The target is ribosomal silencing factor RsfS from Bacteroidota: MNDKTRTLTDAIVRAMQDKKAARIVSLDLGSLDGSICDTFVICNADSTTQVAAIAAGVEEGTVKELGEKPWRVQGLDNALWVAMDYGDVMVHVFQTEMRDFYRLEELWADAPATEYTSEY

The starting nanobody, numbered sequentially along its chain: EVQLVESGGGLVKPGGSLRLSCAASGFNFSGSAMAWFRQAPGKEREFVSAIGWRDSAEYADSVKGRFTISRDNAKNSLYLQMNSLRAEDTAVYYCARLTPGFGDSLELLASYWGQGTLVTVSS

Here is the predicted structure of the unmutated complex.
Amino acid sequence: MNDKTRTLTDAIVRAMQDKKAARIVSLDLGSLDGSICDTFVICNADSTTQVAAIAAGVEEGTVKELGEKPWRVQGLDNALWVAMDYGDVMVHVFQTEMRDFYRLEELWADAPATEYTSEY
Amino acid sequence: EVQLVESGGGLVKPGGSLRLSCAASGFNFSGSAMAWFRQAPGKEREFVSAIGWRDSAEYADSVKGRFTISRDNAKNSLYLQMNSLRAEDTAVYYCARLTPGFGDSLELLASYWGQGTLVTVSS
Repeated sequence: MNDKTRTLTDAIVRAMQDKKAARIVSLDLGSLDGSICDTFVICNADSTTQVAAIAAGVEEGTVKELGEKPWRVQGLDNALWVAMDYGDVMVHVFQTEMRDFYRLEELWADAPATEYTSEY
Repeated sequence: EVQLVESGGGLVKPGGSLRLSCAASGFNFSGSAMAWFRQAPGKEREFVSAIGWRDSAEYADSVKGRFTISRDNAKNSLYLQMNSLRAEDTAVYYCARLTPGFGDSLELLASYWGQGTLVTVSS
């Protein structure tokens, strides 16, 4: 993970922590054959209102800290699974039951993973 | 060049069984997440099942308990065992490679597709 990607990932994680997202995980996907991105950052929340708030908080936080906006955001209409495209970093904010159903991070489980604690 | 070639489709009676295969080449199959999708006539393509590189498996609710996804990394092959088939399982079945990327659905993470194999479940 290069310095630019690490800096962006850290800002995303801080914003997720500030919004009290659950189960914040980053996956280092750059070592996988055929991967088109370097990093997933995944978290969840119990309500779609909180999922939307986390997604908004991530965009606000990366703009304030780094001047970085996502290229695309998808899934906000129902806020069950929100994806935010920062190029080399993809953010996934799930409603909890949707995360448990898809188990997205288990598809590439040997990718190096970092688990982050929620802030109090 | 990534190639995915499905086979094993055919006509089967309700309650019957069928095994689909997908031959893969041109990429590191053993390190890849793979999936099956299907598309019935006049309907949107839908997720059927996915398998991670360590054989963890996910299933659409409509097929849980009836379908089993598996892989054989030595043969670069993906399989779908379909049991207790119903008329609503009639569709073209597609093998797909899932790659990390942008999307809010597993279909959007499917970056390579096979040509499909037709399964018809009829009396």

Nothing here was measured at the bench; all structures and binding effects are a model's predictions.

## Round 1: Leu98

Leu98→Pro, in the nanobody's CDR3, is predicted to bind worse. The leucine only grazes target Leu107 and Trp108, yet the proline variant cannot be placed with confidence. Such light contacts explain little, though proline may distort the loop's backbone. The starting design remains the parent.

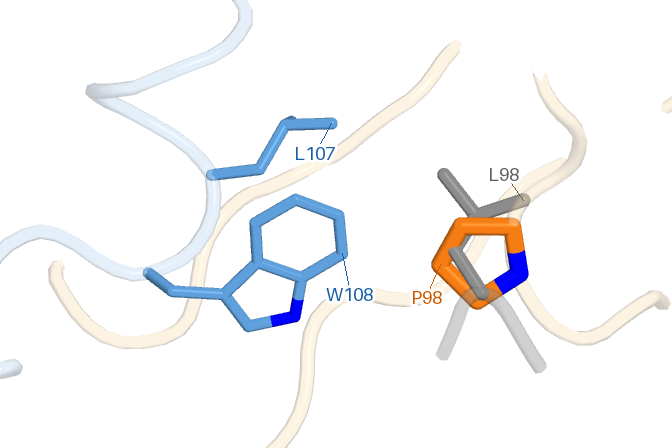
Leu98→Pro, overlaid on the parent's pose, with the old side chain gray, the new one orange, and target Leu107 and Trp108 blue. In every panel, a dashed line is a polar contact in that particular model; the description keeps to bonds found in a majority of the models.

## Round 2: Pro100

With Pro100→Leu, predicted affinity decreases. This CDR3 proline nestles against target Leu29, Ser35, Phe40 and Trp108, while leucine yields no reliable pose. The patch is largely hydrophobic but probably needs the compact ring, or the bend it imposes. Proline stays.

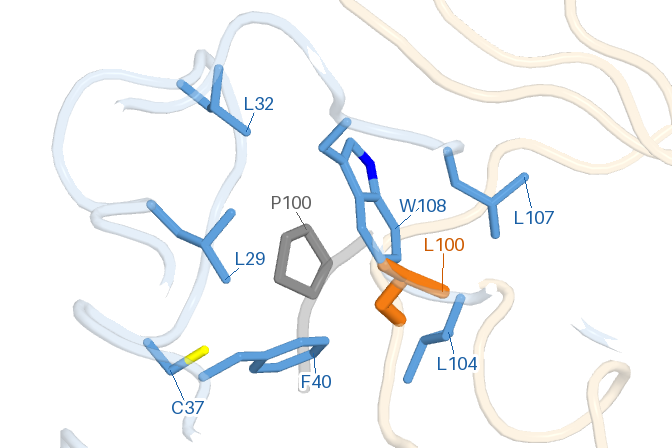
Pro100→Leu, overlaid on the parent's pose, with target Leu29, Phe40 and Trp108.

## Round 3: Leu106

Leu106→Asp underperforms in silico and is dropped. The CDR3 leucine rests on target Tyr102, and without it the docking becomes uncertain. A carboxylate is costly to strip of water and presumably makes a poor partner for that aromatic ring.

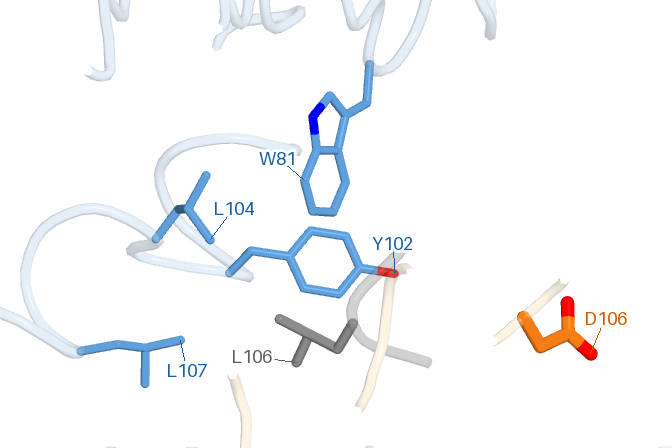
Leu106→Asp, overlaid on the parent's pose, with target Trp81, Tyr102, Leu104 and Leu107.

## Round 4: Phe102

Predicted binding is reduced by Phe102→Ile. The CDR3 phenylalanine lies across the target's strands, meeting Arg72, Gln74, Ala83, Met84, Asp85 and Met90. Isoleucine gives no dependable pose, perhaps because a shorter, branched chain cannot cover that surface. The parent is unchanged.

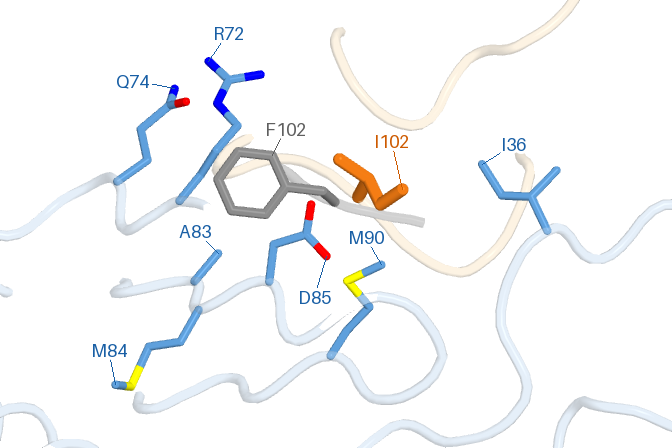
Phe102→Ile, overlaid on the parent's pose, with target Arg72, Gln74, Ala83 and Met90.

## Round 5: Asp104

Asp104→Ser is predicted to bind better and becomes the parent. Both residues at this CDR3 position hydrogen-bond to target Gln74 and lean against it and Trp81, but serine adds a backbone hydrogen bond to Gln74. Nearby, binder Thr99 now contacts target Gly34, and binder Pro100 makes a main-chain hydrogen bond with target Ile36. A small, neutral side chain may let the whole loop settle closer.

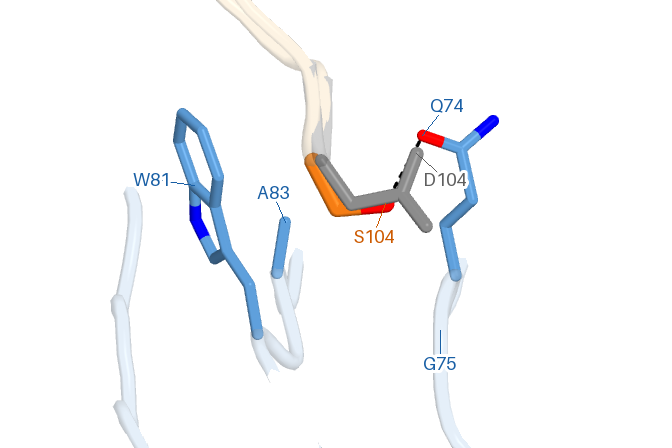
Asp104→Ser, with target Gln74, Gly75, Trp81 and Ala83.

## Round 6: Phe102 and Ser104

Together, Phe102→His and Ser104→Asp make the nanobody far less likely to bind, by the model, and neither is kept. The parent's packing on the target's strands and hydrogen bonds to target Gln74 give way to an uncertain pose. Aspartate undoes the previous gain, and histidine may be too polar for the phenylalanine's site, though it is not tested alone.

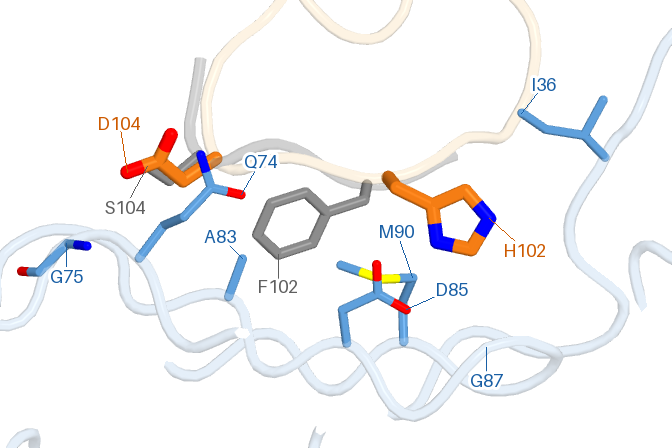
Phe102→His and Ser104→Asp, with target Ile36, Gln74, Asp85 and Met90.

## Round 7: Ala33

Ala33→Pro, in CDR1, leaves predicted binding essentially unchanged. Proline touches target Leu107 and Trp108 as alanine does, suggesting that another compact residue fits. The backbone bond from binder Pro100 to target Ile36 disappears at little apparent cost. The parent keeps alanine.

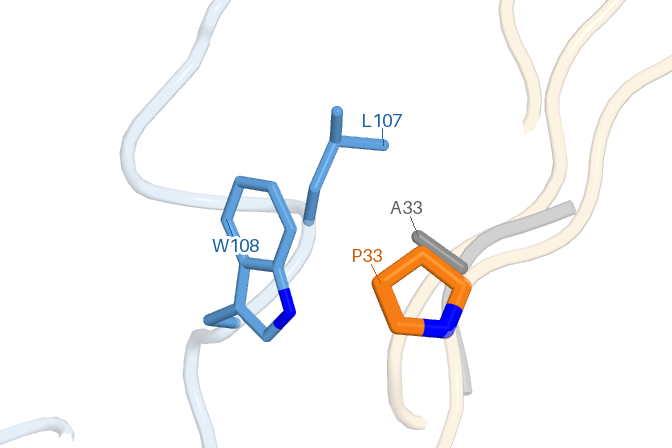
Ala33→Pro, with target Leu107 and Trp108.

## Round 8: Leu98

Predicted affinity decreases sharply with Leu98→Gly, so leucine stays. In the current parent its backbone hydrogen-bonds to target Trp108, whereas the glycine variant has no clear placement. Since flexible glycine and rigid proline both fare worse, leucine may serve mainly to hold the loop in shape.

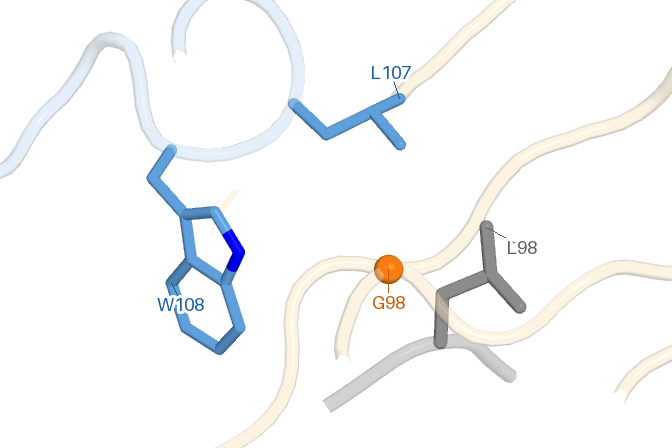
Leu98→Gly, with target Leu107 and Trp108.

## Round 9: Arg97

Arg97→Ser underperforms badly in silico and is discarded. The CDR3 arginine grips target Asp33 through a salt bridge and a hydrogen bond to its backbone. Serine has neither the charge nor the reach, which probably explains why no convincing complex emerges.

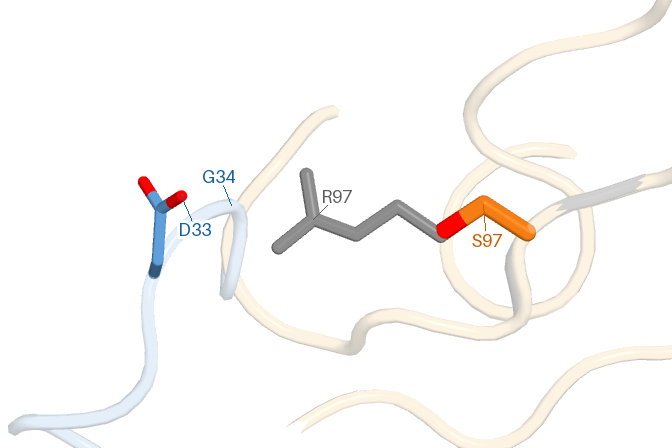
Arg97→Ser, overlaid on the parent's pose, with target Asp33 and Gly34.

## Round 10: Pro100 and Phe102

The pair Pro100→Ile and Phe102→Met is predicted to bind far worse, and the parent stands. Its proline sits by target Phe40 and Trp108 and its phenylalanine by target Ala83 and Met90, while the variant's contacts are uncertain. The substitutions cannot be separated, but both are hydrophobic, suggesting that greasiness alone is insufficient.

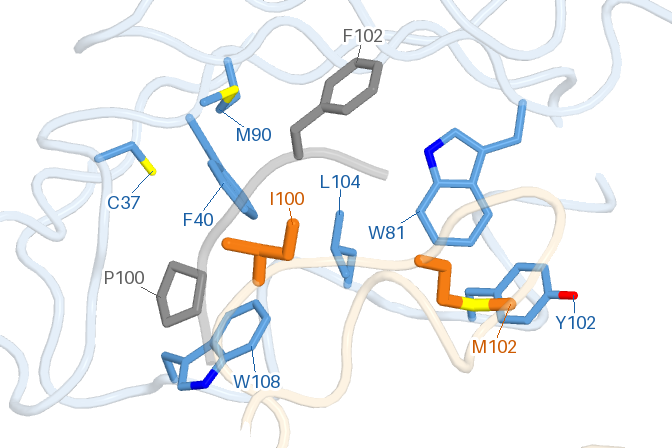
Pro100→Ile and Phe102→Met, overlaid on the parent's pose, with target Phe40, Met90 and Trp108.

## Round 11: Ala33

Ala33→Ile greatly reduces predicted binding and is set aside. Alanine tucks against target Leu107 and Trp108, but with isoleucine the model cannot settle on a pose. Given that proline is tolerated, the likely problem is branched bulk in a tight space.

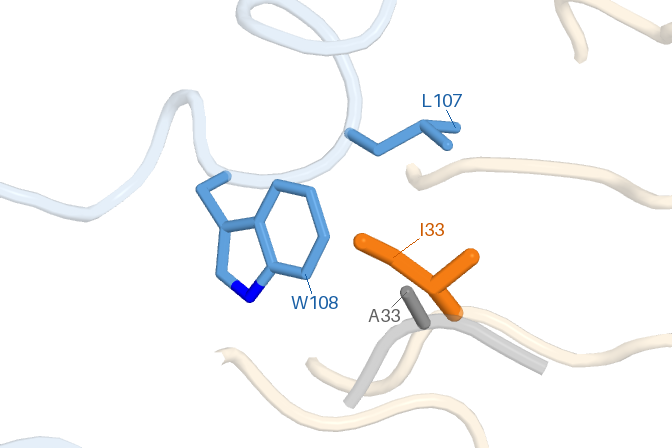
Ala33→Ile, with target Leu107 and Trp108.

## Round 12: Pro100

With Pro100→Phe, the design is much less likely to bind, by the model. Neither proline's packing around target Phe40 nor its backbone bond to target Ile36 can be confidently reproduced. As with leucine, a larger residue seems unable to match its shape. Proline is retained.

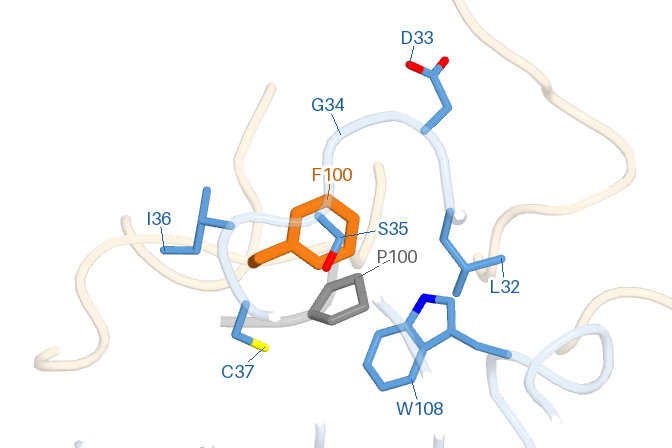
Pro100→Phe, overlaid on the parent's pose, with target Leu32, Ser35, Ile36 and Trp108.

## Round 13: Phe102

Phe102→Pro is predicted to bind much worse and is not carried forward. Broad contact with the target's strands, including Val73, gives way to an ill-defined complex. Proline removes the aromatic face and may also kink the loop.

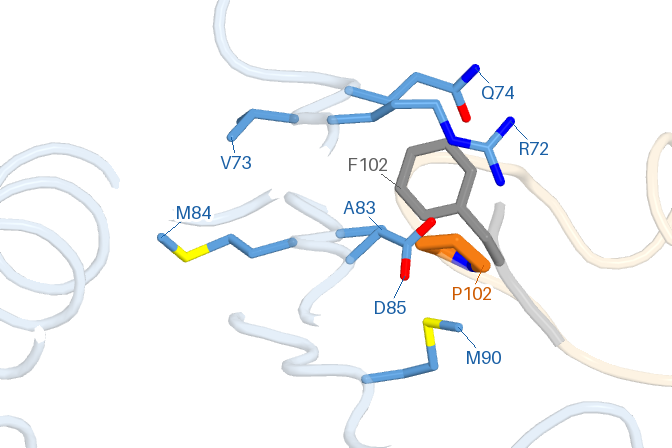
Phe102→Pro, overlaid on the parent's pose, with target Arg72, Val73, Ala83 and Met90.

## Round 14: Asn28 and Trp53

With Asn28→Thr and Trp53→Ile, predicted affinity increases greatly, and both enter the parent. In CDR1, residue 28 only brushes target Asp33 before and after. In CDR2, residue 53 keeps its main-chain hydrogen bond to target Leu107 and its contact with Asp110, but trades target Ala109 for Trp108. Binder Arg54 now lies against Ala109 and regains the salt bridge to Asp110 seen in the starting design.

The smaller isoleucine may seat CDR2 more comfortably on this target loop. The contacts point that way, but neither substitution is tested alone.

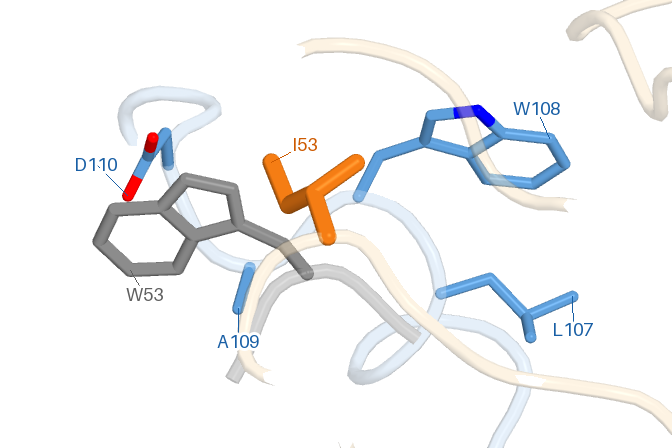
Trp53→Ile, with target Leu107, Trp108, Ala109 and Asp110.

## Round 15: Glu58

Glu58→Asn outperforms the parent in silico and is kept. This CDR2 residue gives up a salt bridge with target Arg103 for a hydrogen bond to the backbone of target Phe101, while binder Ser56 gains hydrogen bonds to target Arg103 and Glu106. That network may be worth more than the ion pair. The glutamate also lies near Glu106 in the starting design, so removing its charge could ease repulsion.

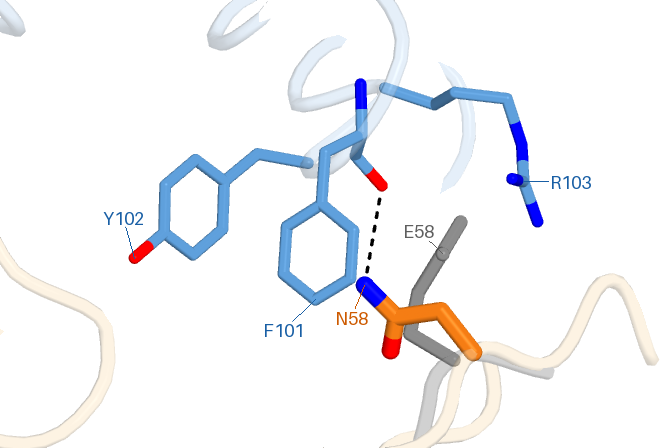
Glu58→Asn, with target Phe101, Tyr102 and Arg103.

## What the predictions favor

The best design carries Asn28→Thr, Trp53→Ile, Glu58→Asn and Asp104→Ser. It is predicted to bind far better than the start, with a confidently modelled interface.

Its sequence: EVQLVESGGGLVKPGGSLRLSCAASGFTFSGSAMAWFRQAPGKEREFVSAIGIRDSANYADSVKGRFTISRDNAKNSLYLQMNSLRAEDTAVYYCARLTPGFGSSLELLASYWGQGTLVTVSS

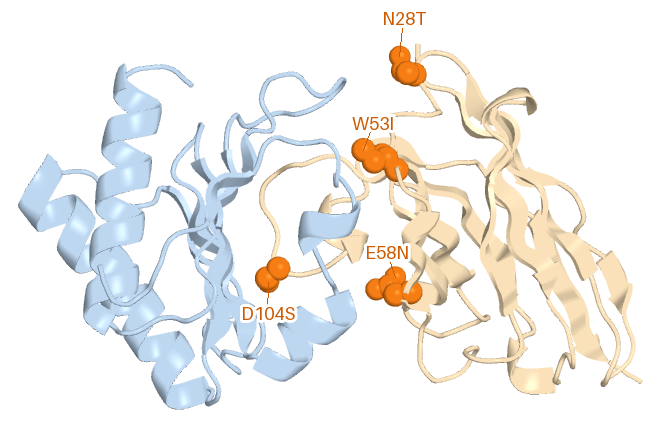
The final complex, with the target pale blue, the binder pale orange, and side chains that differ from the start as orange spheres.

The predictions favor a precisely shaped CDR3. That means a long, positive Arg97 for target Asp33, Leu98 apparently supporting the loop, and compact Pro100 against target Phe40 and Trp108. Aromatic Phe102 spans the target's strands, small polar Ser104 meets target Gln74, and hydrophobic Leu106 covers target Tyr102.

Elsewhere, they favor alanine or proline at binder position 33, aliphatic Ile53 (tested only alongside Thr28) beside target Trp108, and neutral Asn58 bonding to the target's backbone. They disfavor acidic residues at binder positions 58, 104 and 106, extra bulk at 33 and 100, glycine or proline at 98, and loss of either Arg97 or Phe102.